The target was the replication protein A 14 kDa subunit from Clupeocephala.

Target sequence: MFLPRTRGKKTHSQQRNMSGVFESPKPRINASMLSQHVNRPVCLTGRVEKVHPSGKSFTLTDGEGKTVSVELNDPLDEELSGIVEVVGMVSNKGAVMATAYTALREEKIPFDLELYNEALKVVHDFPQYYPFQ

Starting antibody Fv, numbered sequentially along each chain: VH: EVQLQESGPSLVKPSQTLSLTCSVTGDSNFIFTVSWIRKFPGNKLEYMGYIAYSEFIFYHPSLKSRISITRDTSKNQYYLQLNSVTTEDTATYYCASDFEAVWGAGTTVTVSS VL: DIVLTQSPATLSVTPGDSVSLSCRASQSVDNFLHWYQQKSHESPRLLIKYASTLESGIPSRFSGSGSGTDFTLSINSVETEDFGMYFCQQNYGQVDTFGGGTKLEIK

Computed backbone of the complex, before any changes:
């Protein structure tokens, strides 16, 4: 699993630790896990599909090909595309209400979203070995 | 900008199925969620259910046995079906999008024999 | 279901008065509490989302506060266009629910 590389502007949560260690207590999930995390913070990674013209929302497609809606408090101030990591709260309507996002660079080694998704399954299936999720 | 418009019958007989359509128009076809809400006589609001862009569907438990919410993205239309209606289903029905930030005008449905 | 109790049921004021409307939840909804206005013969209009975030296009005389179980919608210097019904709504629980409403009317 590649460590995320930061790109673009982050929202008010940009002061988190950027040492390449995923911060608890925000579990990394995919779309199929959203219903288990309603009203809880999560970290979701996917490929940008659509960006609303207002810049206040967009959709991500995860490594299983499932789409998640993301809502922002402040409009995007730049074009958003490619692989994005979102941190936010899951609504009871299955959206992620984001507090931060990071666009990942895919210059030399493309981000393998499907492989990332398989790693998520392992982490969630074996919590005794991955307590930091 | 996005507009929503409800359409369907204004009068339905008891035991029949109420079918409503929410048509979406405007500069953007992009809708993240569409919810159905109804307002009873006496100004009480009830959240009936929704369909998300990701196809997550929720139904109010009291309606779960007789409600269906569906969509046709090629037509930008969302549908509400409520089976076996009674006079207690008389209400003004609204569709709303984007976490209830944009509402349709509403359509009043009377259930009467 | 999470019950939202709004008070008062009716609030009679003169334009220019400042008012506060209460919404109390039967259990915590964190900040997942939203406020709507509905004038006669109109659709509901979202005013405040997530307890305190003003929706785009809503006048700054509207503000929201609270978290958990106790929430307040405040209108600083009521204008004639503000009269109508006000509803709170929560989307924290399994079932979204609305309060019974507060009618803001001219004295």
């Amino acid at each position: 699993m590649f460590l995320p590389r930061t790109r673009g502007k982050k929202t008010h949560s940009q002061q988190r630790n950027m040492s390449g260690v995923f911060e608890s207590p925000k579990p990394r999930i995919n779309a199929s896990m959203l219903s288990q995390h309603v009203n809880r913070p999560v970290c979701l990674t996917g490929r940008v599909e659509k960006v609303h013209p207002s810049g206040k929302s967009f959709t991500l497609t995860d490594g299983e090909g499932k789409t998640v809606s993301v809502e922002l408090n402040d409009p995007l101030d730049e074009e958003l595309s490619g692989i994005v990591e979102v941190v936010g709260m899951v609504s009871n309507k299955g959206a992620v209400m984001a507090t931060a996002y990071t666009a990942l660079r895919e210059e030399k080694i493309p981000f393998d979203l499907e492989l990332y998704n398989e790693a998520l399954k392992v982490v969630h299936d074996f919590p005794q070995y991955y307590p930091f999720q | 900008e996005v507009q929503l418009q409800e359409s369907g019958p204004s009068l339905v007989k008891p035991s029949q199925t109420l079918s409503l359509t929410c048509s979406v128009t405007g500069d953007s076809n992009f809708i993240f969620t569409v919810s159905w809400i109804r307002k009873f006589p006496g100004n009480k609001l009830e959240y009936m259910g929704y369909i998300a862009y990701s196809e997550f569907i929720f139904y109010h438990p009291s309606l779960k046995s007789r409600i269906s919410i569906t969509r046709d993205t090629s037509k930008n239309q969302y549908y509400l079906q409520l089976n076996s209606v009674t006079t207690e289903d008389t209400a003004t029905y609204y569709c709303a999008s984007d976490f209830e930030a944009v509402w349709g005008a509403g359509t009043t449905v009377t259930v009467s024999s | 279901d999470i019950v939202l109790t709004q008070s008062p049921a009716t609030l009679s004021v003169t334009p220019g008065d400042s008012v506060s409307l209460s919404c109390r939840a039967s259990q915590s909804v964190d900040n997942f509490l939203h406020w709507y206005q509905q004038k006669s013969h109109e659709s509901p209009r979202l005013l405040i989302k997530y307890a305190s975030t003003l929706e785009s296009g809503i006048p700054s005389r509207f503000s929201g506060s609270g978290s958990g179980t106790d929430f307040t919608l405040s209108i600083n210097s009521v204008e004639t266009e503000d009269f109508g019904m006000y509803f709170c709504q929560q989307n924290y629980g399994q079932v979204d629910t609305f309060g019974g409403g507060t009618k803001l009317e001219i004295k």

All structures and outcomes described here were computed, and no binding was measured.

## Design 1: heavy E100K

With heavy E100K, binding to the target was predicted to be poorer. The substitution reversed a charge in CDR-H3, but neither antibody could be placed reliably on the target, so contacts offered no explanation. The starting antibody remained the template.

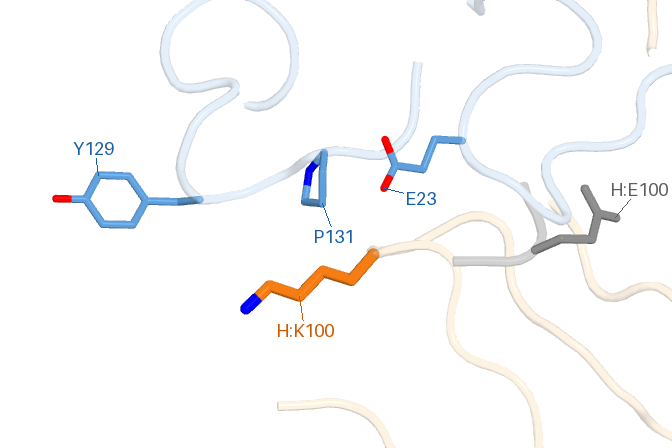
Heavy E100K near target E23, Y129 and P131, with the old binder laid onto the new pose, the old side chain in gray, the new one in orange and target residues in blue. These views use one predicted model apiece and draw its polar contacts as dashes; the text counts only contacts that most of the models share.

## Design 2: heavy Y53F

When the binder took on heavy Y53F, its predicted engagement with the target was impaired. This CDR-H2 residue kept its ring and lost its hydroxyl. The binding mode was uncertain both before and after, and the substitution was dropped.

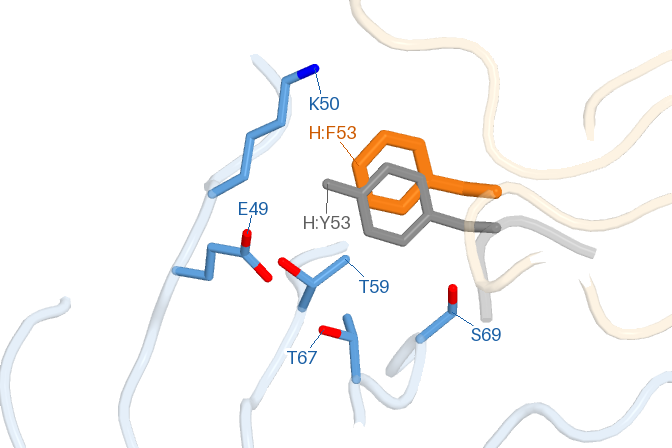
Heavy Y53F beside target E49, K50, T59, T67 and S69.

## Design 3: light E55Q

Once the binder acquired light E55Q, the modelled complex was far more stable. Replacing a carboxylate with a neutral amide in CDR-L2 yielded a defined binding mode, although light Q55 itself made no consistent target contact. Removing the charge may have helped indirectly. This design became the template.

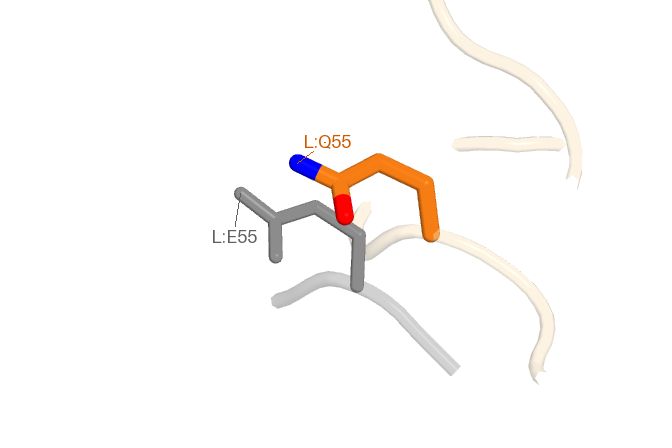
Light E55Q, with no target residue close enough to be drawn.

## Design 4: light Y50F + light Y92R

With light Y50F + light Y92R, binding was expected to be far poorer. In the template, light Y50 in CDR-L2 rested against target M97, while light Y92 in CDR-L3 lay against target N39 and formed a backbone hydrogen bond to it. The variant had no reliable placement. Exchanging a ring for a flexible cation may have been responsible, but the substitutions were not separated, and neither was kept.

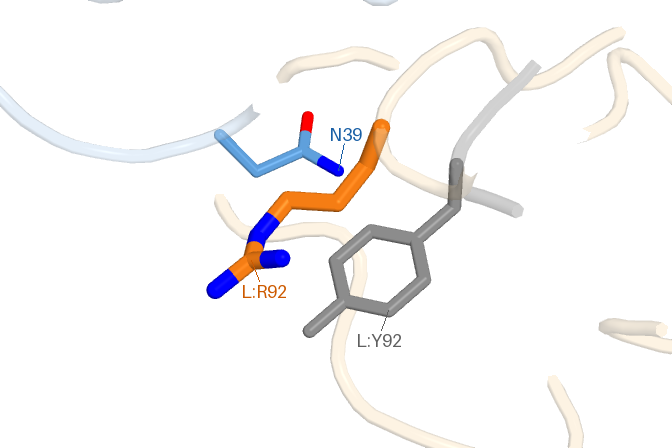
Light Y92R beside target N39.

## Design 5: heavy Y53I + heavy D98E

When the binder took on heavy Y53I + heavy D98E, its computed engagement was enhanced. Heavy Y53 had hydrogen-bonded to target E49 and contacted target T59 and T67, whereas isoleucine retained only the T67 contact. In CDR-H3, the longer heavy E98 preserved the packing and salt bridge with target K93. Heavy F56 also settled against target L34, S35 and G94, suggesting that a better fit of CDR-H2 outweighed the lost bond. Both substitutions entered the template.

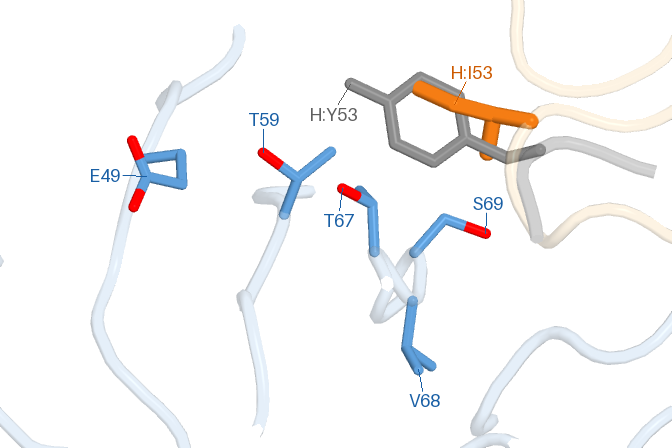
Heavy Y53I beside target E49, T59, T67, V68 and S69.

## Design 6: heavy Y50L + heavy F99H + light G93H

After the binder acquired heavy Y50L + heavy F99H + light G93H, the complex was predicted to be about as stable as before. Heavy L50 in CDR-H2 still met target K93 but lacked the tyrosine's hydrogen bond to the target N92 backbone. Heavy H99 in CDR-H3 gave up target K56 and E71, stayed against H52 and S57, and hydrogen-bonded to S57. Light H93 in CDR-L3 kept the backbone bond to target N92. Packing elsewhere was both gained and lost, and the changes plausibly balanced. The template was unchanged.

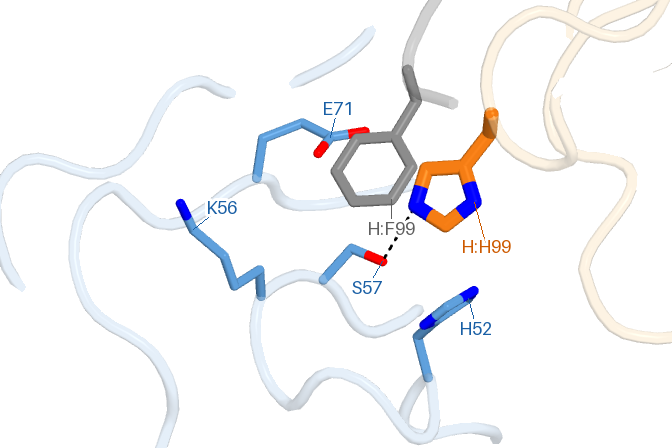
Heavy F99H beside target H52, K56, S57 and E71.

## Design 7: heavy E55N + light F32N

With heavy E55N + light F32N, predicted binding was far poorer. Heavy E55 in CDR-H2 had only grazed target K66, while light F32 in CDR-L1 had packed against target M97. Neither asparagine held a lasting contact. Heavy F56 also lost target L34, and heavy F99 lost target K56. The reduced packing probably outweighed a new hydrogen bond from light Y50 to target E71, and the pair was discarded.

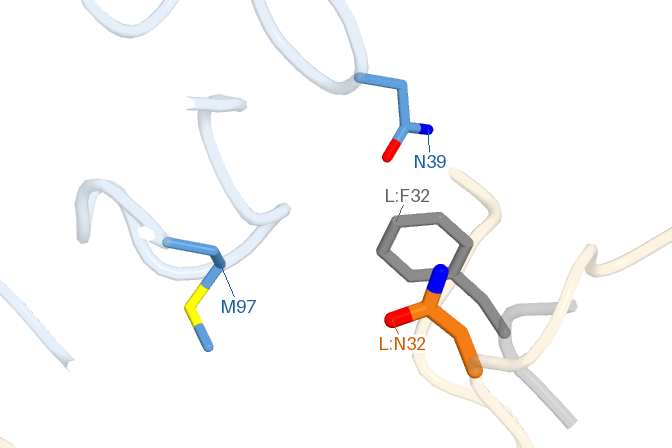
Light F32N beside target N39 and M97.

## Design 8: heavy F99H + light D96H

When the binder took on heavy F99H + light D96H, its modelled engagement was severely impaired. The binding mode became uncertain. In the template, heavy F99 had contacted target H52, K56, S57 and E71, and light D96 in CDR-L3 had formed a hydrogen bond to target N92 and a salt bridge with target K93. Because heavy F99H was tolerated in design 6, albeit with other substitutions, loss of the aspartate was the likelier cause. Neither change was retained.

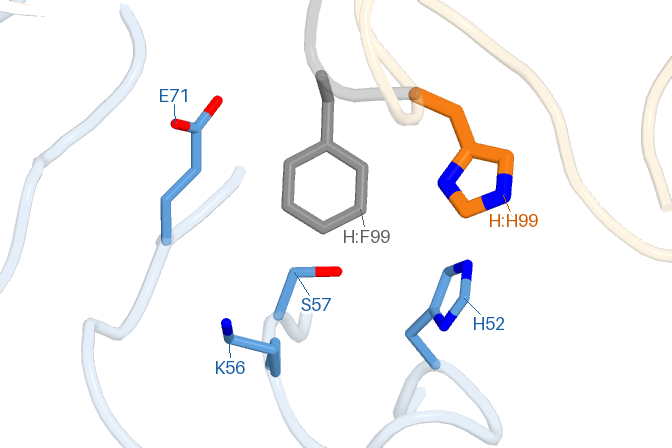
Heavy F99H near target H52, K56, S57 and E71, with the variant laid onto the template's pose.

## Design 9: heavy D27V + heavy F56Q

Once the binder acquired heavy D27V + heavy F56Q, the computed complex was far less stable. Heavy V27 in CDR-H1 packed against target P53, which the aspartate had merely brushed. Heavy Q56, however, kept none of the phenylalanine's contacts with target L34, S35, K93 and G94. The antibody shifted, gaining contacts elsewhere but losing packing by heavy F30 and F32. The ring at heavy position 56 therefore appeared to act as an anchor, and the template was kept.

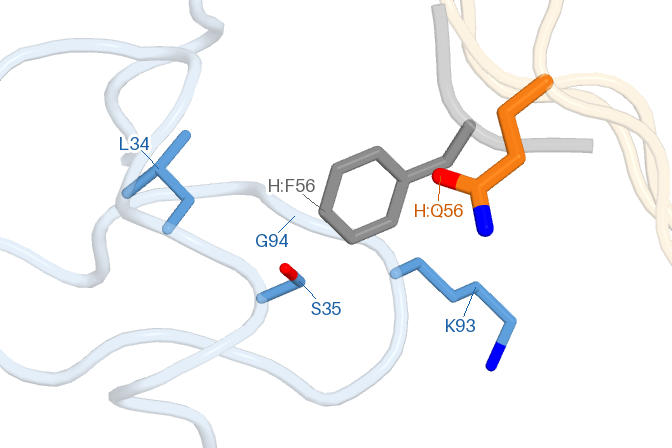
Heavy F56Q beside target L34, S35, K93 and G94.

## Design 10: heavy F32H

With heavy F32H, binding was expected to be comparable. The CDR-H1 phenylalanine had covered target strand residues S57, T59 and S69. Histidine packed only against S69 but hydrogen-bonded to both serines, as suited this hydroxyl-rich surface. Those bonds may have offset the lost packing, which included heavy F56 on target L34 and light Y50 on target M97. The substitution was not carried forward.

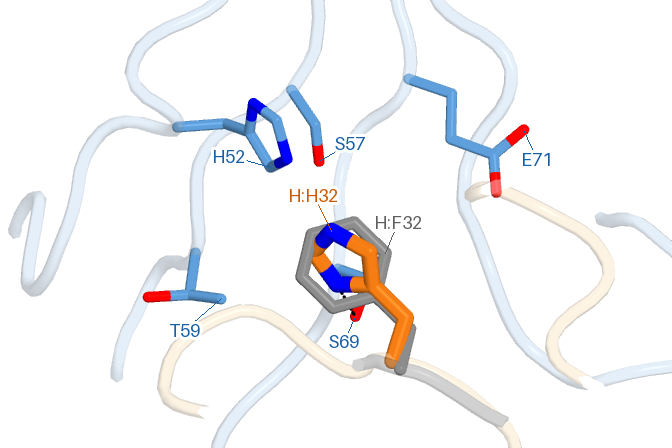
Heavy F32H beside target H52, S57, T59, S69 and E71.

## Design 11: heavy F56W + heavy E100Q

When the binder took on heavy F56W + heavy E100Q, its predicted engagement was greatly impaired. Tryptophan retained the phenylalanine's contacts and also reached target V38. Heavy Q100 lost the glutamate's hydrogen bond to target H52, neighbouring heavy F99 lost target H52 and K56, and heavy F32 lost target S57. This pattern pointed to a disturbed CDR-H3, although heavy E100Q was not tested alone. Both substitutions were dropped.

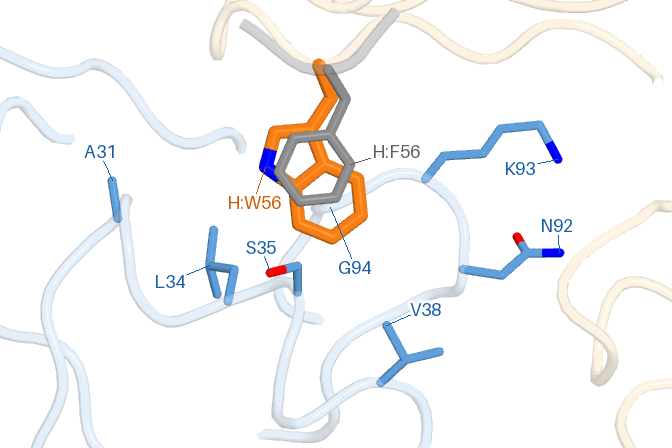
Heavy F56W beside target L34, S35, V38, K93 and G94.

## Design 12: heavy D27Y + heavy I53V + heavy S54A

After the binder acquired heavy D27Y + heavy I53V + heavy S54A, the modelled complex was more stable. Heavy Y27 turned a marginal contact with target P53 into packing, and heavy V53, though smaller than isoleucine, met target V68 and S69 as well as T67. In the same loop, heavy A54 kept only the serine's faint contact with target T67. Heavy F32 lost target S57, but the added packing probably mattered more. All three substitutions joined the template.

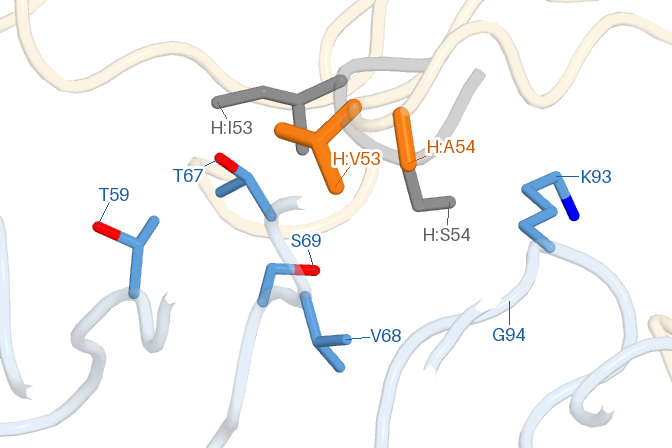
Heavy I53V + heavy S54A beside target T59, T67, V68, S69, K93 and G94.

## Design 13: heavy F30G + light N91V

With heavy F30G + light N91V, computed binding was poorer. Heavy F30 in CDR-H1 had lain across target K50, V51 and H52, whereas glycine scarcely reached H52. Adjacent heavy N29 also lost its backbone hydrogen bond to target K50. Light V91 in CDR-L3 preserved the backbone bond to target N92, making the missing ring the more plausible cause. The template was retained.

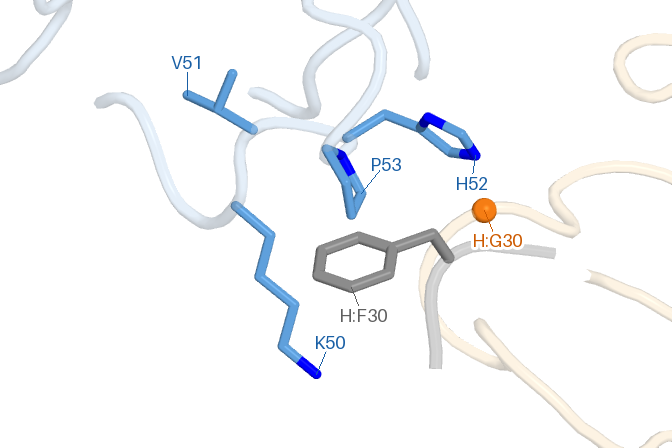
Heavy F30G beside target K50, V51, H52 and P53.

## Design 14: heavy A54E + heavy F56W

When the binder took on heavy A54E + heavy F56W, its engagement was predicted to be enhanced. Where alanine had only skimmed target T67, heavy E54 packed against target K66 and T67 and hydrogen-bonded to the threonine's backbone and side chain. Heavy W56 added target L34 to the existing contacts with S35, K93 and G94.

Elsewhere, heavy Y27 gained a hydrogen bond to the target V51 backbone, heavy F32 reached target H52, and heavy F99 exchanged target H52, K56 and S57 for M97. Neither substitution could be credited alone, but the contrast with design 11 suggested that tryptophan could be accommodated here. Both were kept.

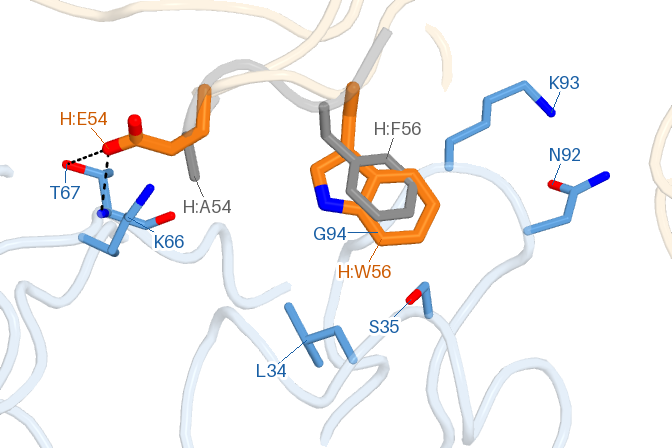
Heavy A54E + heavy F56W beside target L34, S35, K66, T67, K93 and G94.

## Design 15: heavy Y50K + light Y92K

Once the binder acquired heavy Y50K + light Y92K, the complex was expected to be far less stable. Heavy Y50 had bonded to the target N92 backbone and flanked target K93, while light Y92 had engaged target N39. With both rings replaced, no dependable binding mode emerged. Lost packing and repulsion between heavy K50 and target K93 were possible causes. The pair was discarded.

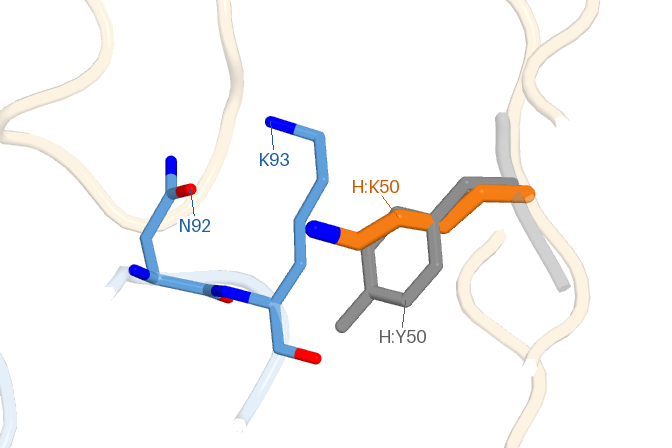
Heavy Y50K near target N92 and K93, with the variant laid onto the template's pose.

## Sequence and interface preferences

Design 14 was the best overall, with a confidently modelled interface and far better predicted binding than the starting antibody. It carried light E55Q and heavy D27Y + Y53V + S54E + F56W + D98E.

Final sequence: VH: EVQLQESGPSLVKPSQTLSLTCSVTGYSNFIFTVSWIRKFPGNKLEYMGYIAVEEWIFYHPSLKSRISITRDTSKNQYYLQLNSVTTEDTATYYCASEFEAVWGAGTTVTVSS VL: DIVLTQSPATLSVTPGDSVSLSCRASQSVDNFLHWYQQKSHESPRLLIKYASTLQSGIPSRFSGSGSGTDFTLSINSVETEDFGMYFCQQNYGQVDTFGGGTKLEIK

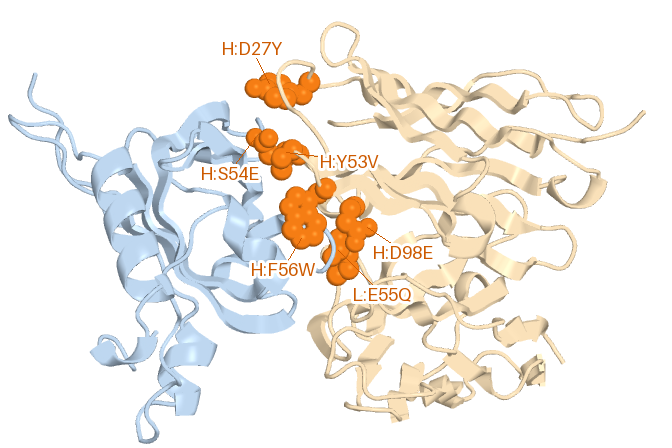
The whole final complex, with the target in pale blue, the binder in pale orange and side chains that differ from the start as orange spheres.

The predictions favored a binder that enclosed target loop residues N92 and K93. Acidic heavy E98 and light D96 paired with the lysine, heavy T33, Y47 and Y50 packed around it, and the backbone at light positions 91 and 93 bonded to the asparagine even when their side chains changed.

Around this centre, the predictions favored aromatic side chains: heavy 56 against target L34 and S35, heavy 27 and 30 along target K50 to P53, heavy 99 near target E71 and M97, and light 32 and 92 by target N39. A branched aliphatic residue at heavy 53 and glutamate at heavy 54 suited the strand around target T67. Glutamine was preferred to glutamate at light 55, and histidine was tolerated at heavy 32.

The changes to avoid, mostly inferred from combined substitutions, were replacing interface rings with glycine, amides or cations, removing the acid at light 96, and replacing heavy E100, although that glutamate was not among the final contacts.